Substitutions in a nanobody against dihydroneopterin aldolase

The target is 7,8-dihydroneopterin aldolase, an enzyme of folate biosynthesis, here from Bacteroidota.

Target sequence: MARIILEDMEFYAHHGCFLEERLVGARFIVNIAFDYNSTIAQTSDLLDDAVNYQQLYKIVKSELHKPNNLIEAVAQRIQIKILQEFPEIRYLKVRLAKLNPPVGGKVKSVAVELEKSLEIRKFE

The binder is a nanobody, a single antibody domain with the binding loops CDR1, CDR2 and CDR3. Numbering runs sequentially along each chain and follows no antibody scheme.

Starting nanobody sequence: EVQLVESGGGLVQTGDSLRLSCAASGSLSGGYAMAWFRQAPGKQRELVARVSQLGFTNYADFAKVRFTISRDTAKQTVYLQMSSLRPEDTAVYYCAVFIRARLYWGQGTQVTVSS

The predicted pose of the binder on its target:
């Protein structure tokens, strides 16, 4: 089972608790890793077409354009939306990094990382 | 538990159109996607088209021009509009639902396209 990674998707967006963050904006980097369960992978030649990388990128872009006070809330929206749109996915990791955060010192980034695994229930 | 009921198959002639429908019973809360697959005699089952909860669609190359997938979320129903049918479209067409990393199949409906 291969794990698929969309690396270093770059965006500019307006997230944070501070007014300056909302007005000026910041750069964000998103990383996504995912895989399918083995039953779905048995139809795998056409399943790769069912998880369209362009559609994943569009979801990330759309959710990043919706402002929020907390970057973990943005990351959670991305995770939820991807799993809703691609229920074939068994495992999903979302990493959202805000570059040059306003933390009172020189910090390259602050990041949140969300991870979800879906178990197959055998009585279903 | 999810159960799927397909309808709309049958015997048609080259150039005809057909509309398949599939209704899902049971609760599909959370995110789910619906799809049509087909299996011709002696061949492996292959994707025809898939539609997501937000309406994103994916089509196999052979279906991109002639087939349209759509869904009615309120009725938990997916449709496949097939146009300009050819004898090579003859197959059993299966409805499928993807939910929480699981795949559920319908029993299939036969489509036969005569020359």
């Amino acid at each position: 089972m291969a794990r698929i990674i969309l690396e270093d998707m770059e965006f500019y967006a307006h997230h944070g608790c501070f007014l300056e963050e909302r007005l000026v904006g910041a750069r964000f980097i998103v990383n996504i890793a995912f895989d399918y369960n083995s039953t779905i992978a048995q139809t795998s030649d056409l399943l790769d077409d069912a998880v369209n990388y362009q559609q994943l990128y569009k979801i990330v872009k759309s959710e990043l354009h919706k402002p929020n006070n907390l970057i973990e809330a943005v990351a959670q929206r991305i995770q939820i939306k991807i799993l809703q749109e691609f229920p074939e996915i068994r495992y999903l990791k979302v990493r959202l990094a805000k570059l040059n955060p306003p933390v009172g010192g020189k910090v390259k980034s602050v990041a949140v990382e969300l991870e979800k695994s879906l178990e197959i229930r055998k009585f279903e | 538990e999810v159960q799927l009921v397909e309808s709309g198959g049958g015997l048609v002639q080259t150039g005809d159109s057909l509309r398949l429908s599939c209704a899902a019973s049971g609760s599909l809360s959370g995110g789910y996607a619906m799809a049509w697959f087909r299996q011709a005699p002696g061949k492996q089952r292959e994707l025809v088209a898939r539609v997501s909860q937000l309406g994103f669609t994916n089509y196999a190359d052979f279906a991109k021009v002639r087939f349209t997938i759509s869904r009615d979320t309120a009725k938990q129903t997916v449709y496949l509009q097939m146009s300009s049918l050819r004898p090579e479209d003859t197959a059993v067409y299966y409805c499928a639902v993807f939910i929480r990393a699981r795949l559920y199949w319908g029993q299939g409906t036969q489509v036969t396209v005569s020359s």

The site on the target centres on the stretch from Q84 to R90, where a helix passes through a loop into a strand. Acidic E85 and E88 lie there on either side of nonpolar F86 and P87. The site also takes in I40, L46 and Q55 from helices and N37, D49, L118 and I120 from loops. The nanobody's CDR2 meets the E85 and Q55 side, while CDR3 lies against I40, P87 and L118.

All structures here are computed rather than measured, and each change in binding reflects how a structure prediction model rates the variant's interface. Every trial makes several substitutions in the nanobody and is compared with the reference, the best design so far, which is initially the starting sequence.

Trial 1 makes L54F and F56I in CDR2, and predicted affinity is much lower. In the reference, L54 rests against target E85 and hydrogen bonds to it through the backbone, while F56 lies against target Q55. The model cannot place the variant reliably, so its new contacts are unknown. A ring may be too bulky at 54, or branched isoleucine may cover less surface at 56. Neither substitution is kept.

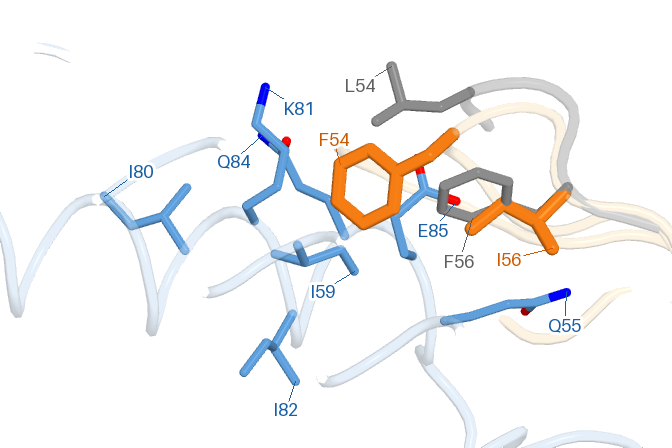
L54F and F56I laid onto the reference pose near target Q55, Q84 and E85, with old side chains gray, new ones orange and target residues blue. Throughout, dashed lines are the polar contacts of just the one model drawn; the text goes by what most predictions agree on, which may be fewer bonds.

Trial 2 combines G31Y in CDR1 with R50L and F56K in CDR2, and the predicted effect is strongly negative. G31 only grazes target Q84 and P87, but R50 forms a salt bridge with target E88 and a hydrogen bond to the backbone of E85. Leucine can do neither, and lysine replaces the flat face of F56 with a flexible, charged chain. No dependable pose emerges, and the lost charge pair is only one plausible cause.

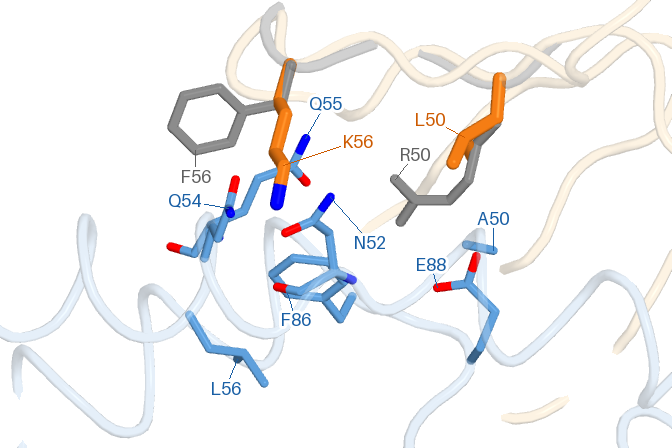
R50L and F56K laid onto the reference pose, with target N52, Q55, F86 and E88.

With N58S in CDR2 and A101P in CDR3, trial 3 is predicted to bind worse. N58 hydrogen bonds to the backbone of target D49, which the shorter serine might not reach. A101 uses its own backbone to bond with target N37 and the backbone of P87, and it sits against R90 and L118. Proline lacks an amide hydrogen and restricts the chain, so it could upset this pairing, though the variant's placement is too uncertain to tell.

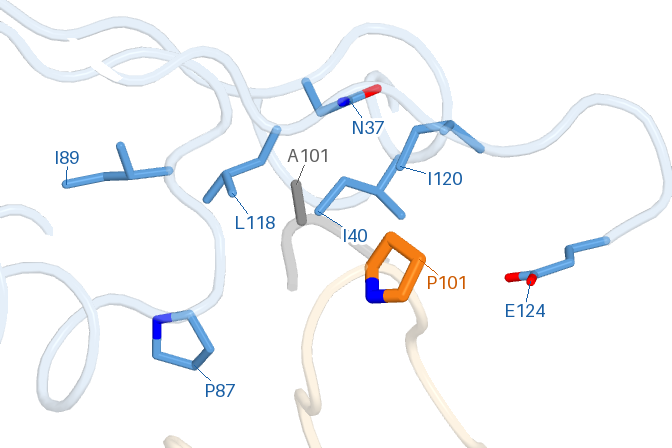
A101P with target N37, I40, P87 and L118.

Trial 4 introduces Y32F, Q53R and Y104R, one in each loop, and predicted affinity drops sharply. Y32 brushes target Q84 and P87, Q53 brushes target Q84 and E85, and Y104 has no consistent partner on the target. Such light contacts do not explain why the model finds no convincing arrangement for the variant.

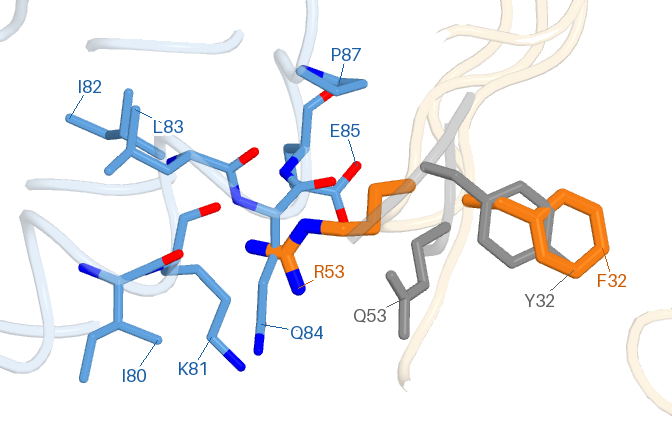
Q53R and Y32F laid onto the reference pose, with target Q84, E85 and P87.

Trial 5 pairs F56I with R100Y in CDR3, and the predicted effect is negative. R100 has only a glancing contact with target P87 and L118, whereas F56 packs against target Q55. The variant's pose is unresolved. Sharing F56I with trial 1 casts suspicion on the loss of the ring, but each trial includes another change.

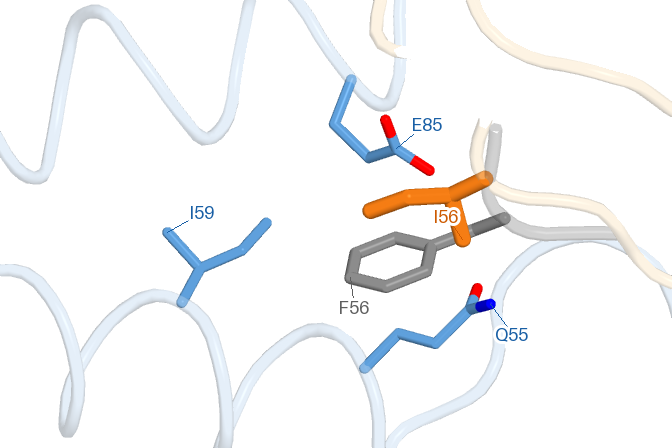
F56I with target Q55, I59 and E85.

Trial 6 makes G30Y in CDR1, G55L in CDR2 and R102K in CDR3, and predicted affinity is higher. G30 has no regular contact, and Y30 just reaches target L83. Binder position 55 stays clear of the target before and after. K102 gives up the arginine's packing against target I120 and its hydrogen bond to the backbone of R121, while binder F98 gains contact with target T43. These contacts hardly account for the gain, though replacing flexible glycines may steady the loops. All three substitutions enter the new reference.

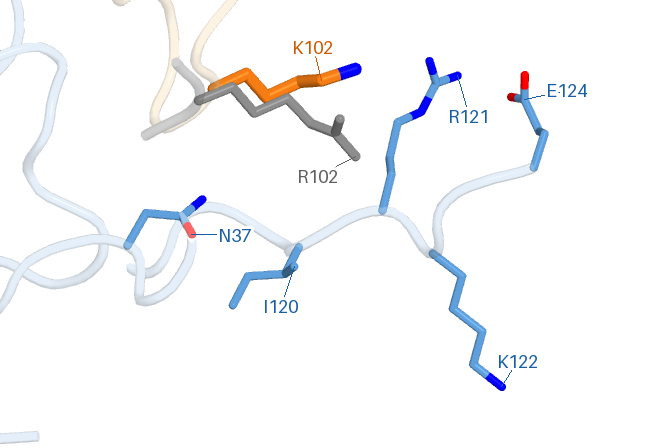
R102K with target N37, I120 and R121.

Trial 7 puts F98Y and L103H into CDR3, and the variant is predicted to bind far worse. F98 nestles among target I40, T43, P87 and E88, and L103 also leans on target I40. Both substitutions bring polar groups to a largely nonpolar patch, where burying them without hydrogen bond partners would be costly. That remains an inference, since the model does not settle on a pose.

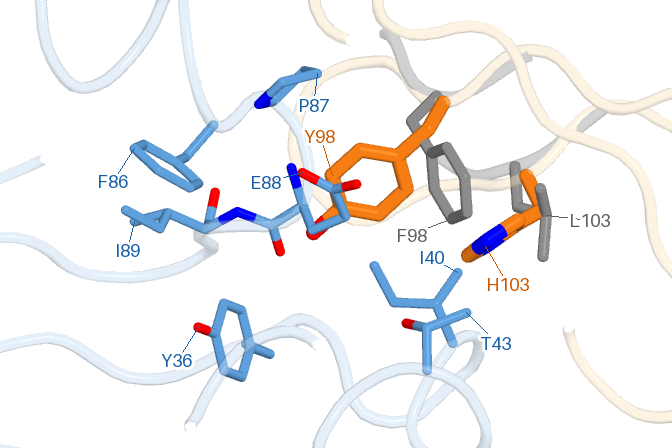
F98Y and L103H laid onto the reference pose, with target I40, T43, P87 and E88.

For Y32H, F56N and I99V in trial 8, the predicted effect is large and negative. Y32 and I99 merely skim the target around P87, while F56 in this reference covers target V51 as well as Q55. A small, polar asparagine would be a poor substitute against valine. With no trustworthy model of the complex, however, the lighter contacts cannot be ruled out as causes.

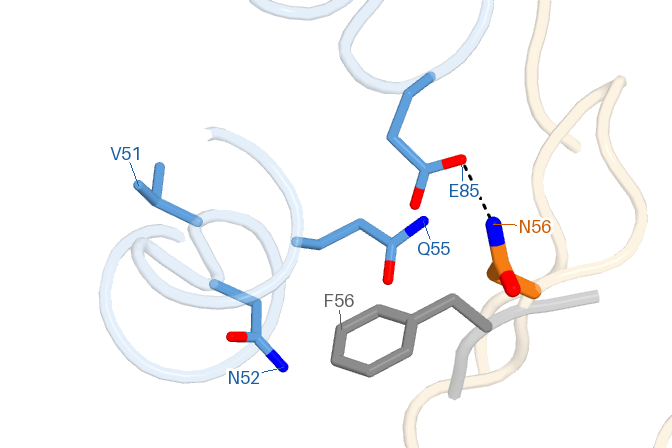
F56N with target V51, N52, Q55 and E85.

Trial 9 changes CDR3 with I99W, R100Q and K102Q, and predicted affinity is about the same. W99 grazes target P87 just as isoleucine does, and Q100 keeps the arginine's light touch on target P87 and L118. Q102 adds faint contacts with target N37, I40, P87 and I120. Elsewhere, binder N58 loses a hydrogen bond to target N52, and F98 loses contact with target T43. These peripheral positions seem to tolerate changes in size and charge. The reference stays as it is.

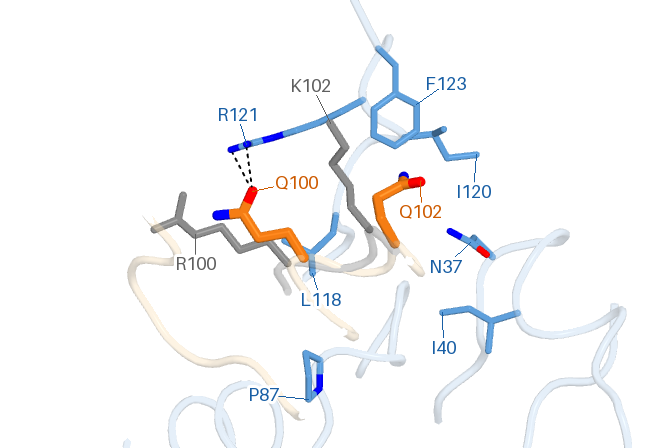
K102Q and R100Q with target N37, P87, L118 and I120.

Trial 10, with Y59S in CDR2 and F98V in CDR3, is predicted to bind much worse. Y59 only just meets target L46, whereas F98 spans the surface from target I40 and T43 to P87 and E88. Valine is nonpolar too, but probably too short to bridge that space. The variant cannot be positioned with confidence, and Y59S may also contribute.

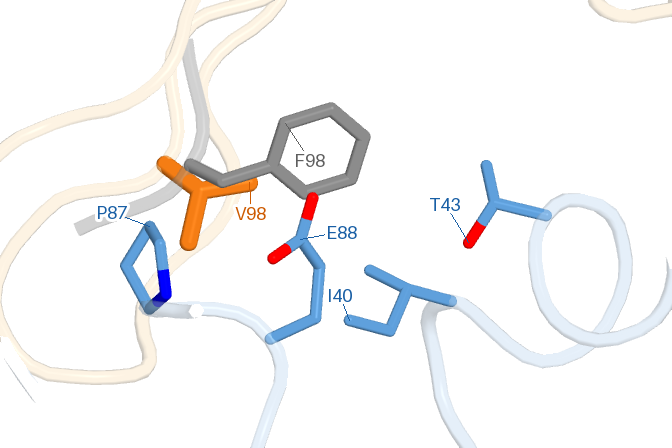
F98V laid onto the reference pose, with target I40, T43, P87 and E88.

Trial 11 brings together L54F, F98M and L103I, and predicted affinity falls a long way. The original residues pack against the target, L54 at E85, F98 between I40 and P87, and L103 at I40. Every replacement is hydrophobic, yet no credible pose results. This suggests that shape matters as well as nonpolar character, since a flexible methionine or a differently branched isoleucine fills space in another way.

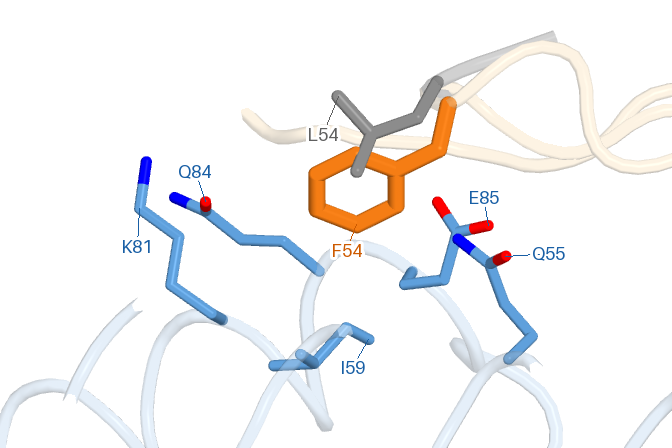
L54F laid onto the reference pose, with target Q55, K81, Q84 and E85.

In trial 12, R50L, F56T and A101Y have a strongly negative predicted effect. Leucine removes the charge with which R50 pairs with target E88, and threonine offers less surface to target V51 and Q55. Tyrosine adds a large ring where the backbone of A101 approaches target N37 and P87 closely. Any of these could be enough, and the uncertain structure does not separate them.

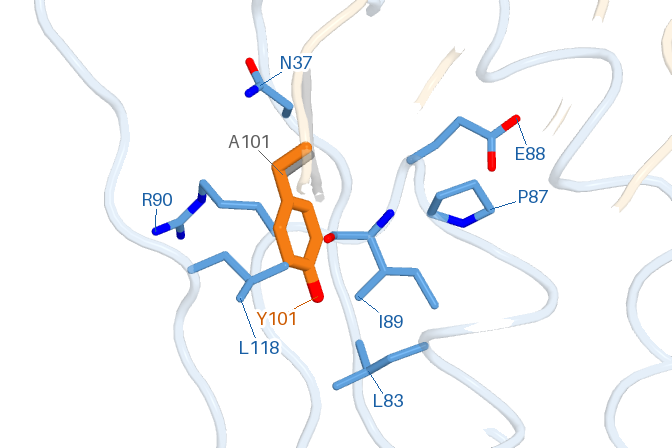
A101Y laid onto the reference pose, with target N37, P87, R90 and L118.

Trial 13 makes L54Q and L103W, and the design is predicted to bind far worse. Glutamine could in principle keep the backbone hydrogen bond from binder position 54 to target E85, but it changes the side chain that packs there. Tryptophan needs much more room than L103 occupies beside target I40. Crowding is a reasonable guess, although the model offers no firm placement to check it against.

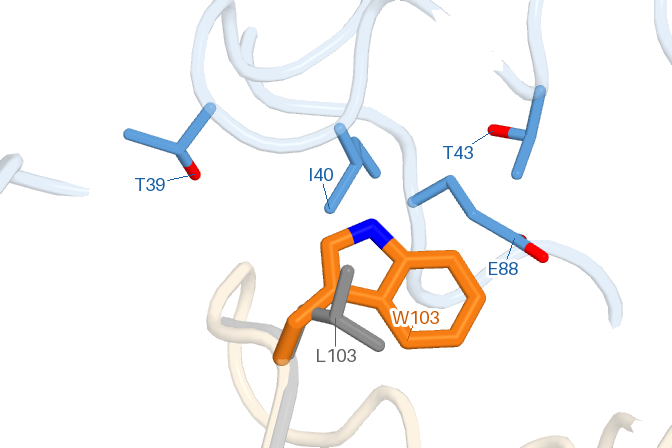
L103W laid onto the reference pose, with target T39, I40, T43 and E88.

Trial 14 combines R100Q and L103A in CDR3, and the predicted effect is strongly positive. Q100 brushes target P87 and L118 as the arginine does, and A103 still packs against target I40 despite its small size. Binder F98 actually loses its packing with target T43 and P87, so added contact does not explain the result. A smaller residue at 103 may let the loop sit more comfortably, which would fit the poorer predictions with histidine, isoleucine and tryptophan there. R100Q also appears in the neutral trial 9, but neither substitution is tested alone. Both are carried into the new reference.

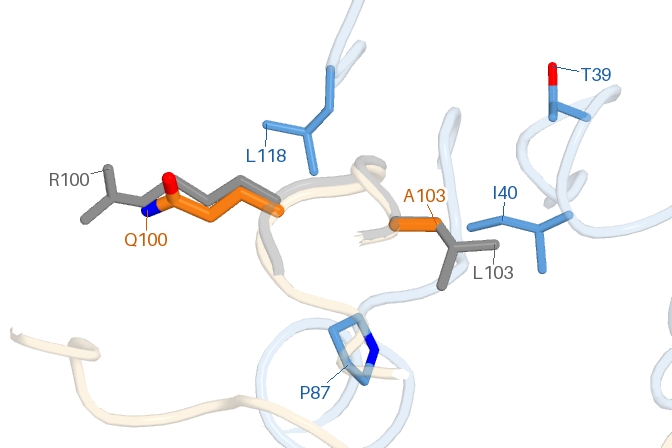
L103A and R100Q with target T39, I40, P87 and L118.

Trial 15 makes R50S and F56Y, and predicted affinity is far lower. R50 now packs against target L46 and E88 while keeping its salt bridge and its hydrogen bond to the backbone of E85. Serine has neither the reach nor the charge for this. Tyrosine preserves the ring of F56 but adds a hydroxyl near target V51, Q55 and F86. The pose is unreliable, and with R50 gone the trial says little about that hydroxyl.

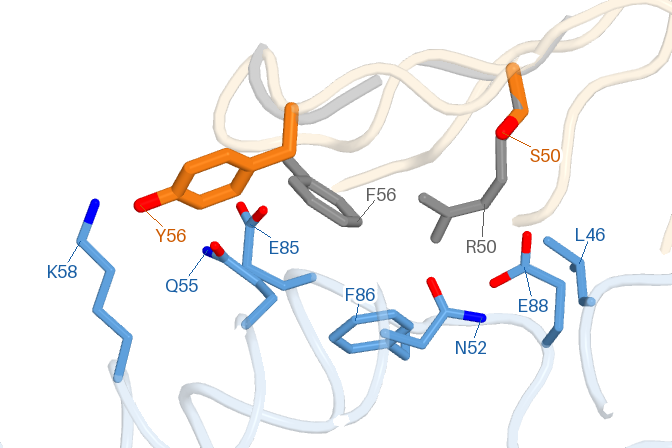
F56Y and R50S laid onto the reference pose, with target L46, Q55, E85, F86 and E88.

With S52N in CDR2 and I99V in CDR3, trial 16 is predicted to bind much worse. S52 hydrogen bonds to target E85, while I99 scarcely meets target P87. Asparagine can also donate a hydrogen bond, but its greater length may misplace the donor. No clear pose is available to confirm this, and I99V, also present in trial 8, could share responsibility.

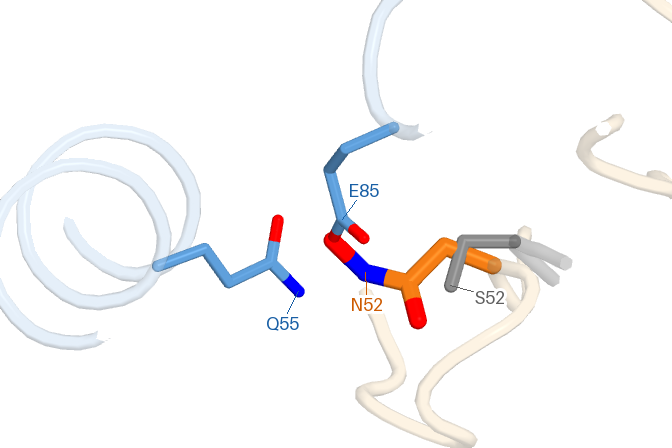
S52N with target Q55 and E85.

Trial 17 introduces Y30H and Q53H, and the predicted effect is negative. In the current reference Y30 packs against target Q84, whereas H30 makes no lasting contact. H53 packs against that same Q84, which Q53 only brushes. The new contact apparently does not make up for the one lost, hinting that the tyrosine is useful. The reference is unchanged.

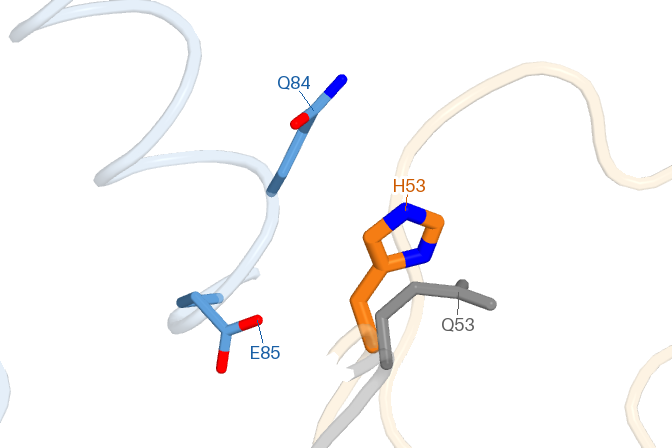
Q53H with target Q84 and E85.

Trial 18 makes A33S in CDR1 with F56L and N58R in CDR2, and predicted affinity is much lower. Serine adds polarity where A33 meets target P87, and leucine removes the ring lying against target V51, Q55 and F86. N58 rests on target L46 and hydrogen bonds to D49 and N52. Arginine might seem suited to acidic D49, but could be too long for this spot. The model again leaves the binding arrangement in doubt.

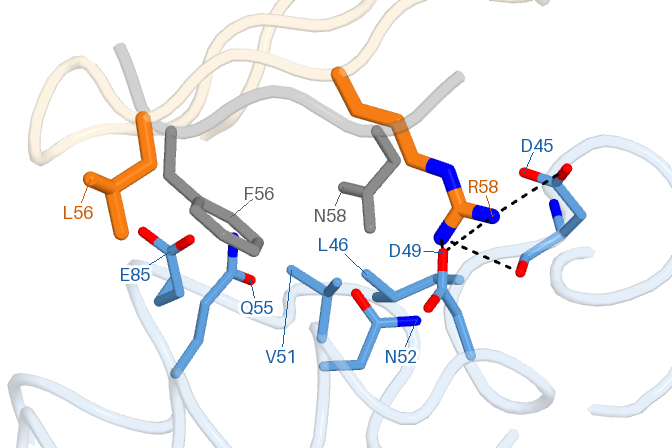
N58R and F56L with target L46, D49, V51, N52 and Q55.

The best design overall comes from trial 14 and carries G30Y, G55L, R100Q, R102K and L103A. It is predicted to bind far better than the starting nanobody, though confidence in its modelled interface is only moderate.

Final nanobody sequence: EVQLVESGGGLVQTGDSLRLSCAASGSLSYGYAMAWFRQAPGKQRELVARVSQLLFTNYADFAKVRFTISRDTAKQTVYLQMSSLRPEDTAVYYCAVFIQAKAYWGQGTQVTVSS

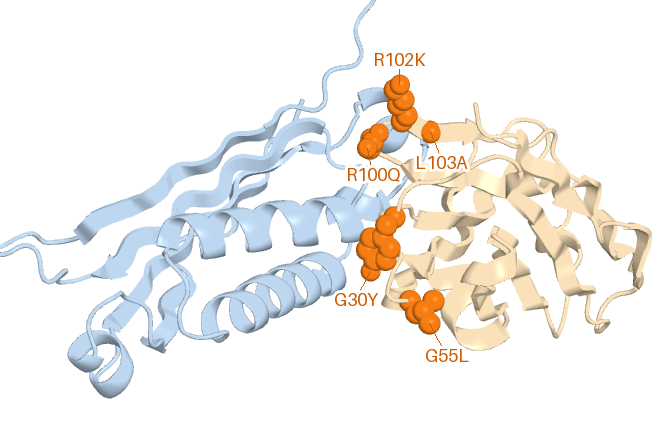
The whole final complex, with the target pale blue, the binder pale orange and the side chains that differ from the start shown as orange spheres.

Against this target, the predictions favor a precise polar fit around E85 and E88. The binder supplies a long, positive R50 for the salt bridge, a short hydrogen bond donor in S52, and L54 for packing and a backbone bond. Binder N58 adds a compact amide for target D49 and N52.

Around this they favor phenylalanine at binder 56, against target V51, Q55 and F86, and at binder 98, against target I40 and E88. Alanine suits binder 33 beside target P87, 101 where the backbones pair, and 103 beside target I40. Binder Y30 covers target Q84, and framework residues F37 and L47 rest on target T43 and L46, although those two are never varied. Binder positions 100 and 102 appear to need no positive charge.

The changes to avoid, by these predictions, are removing the charge of R50, replacing either phenylalanine even with a similar residue, putting proline or a large ring at 101, and adding bulk at 103. Because every trial combines substitutions, each of these preferences is an inference from the overall pattern.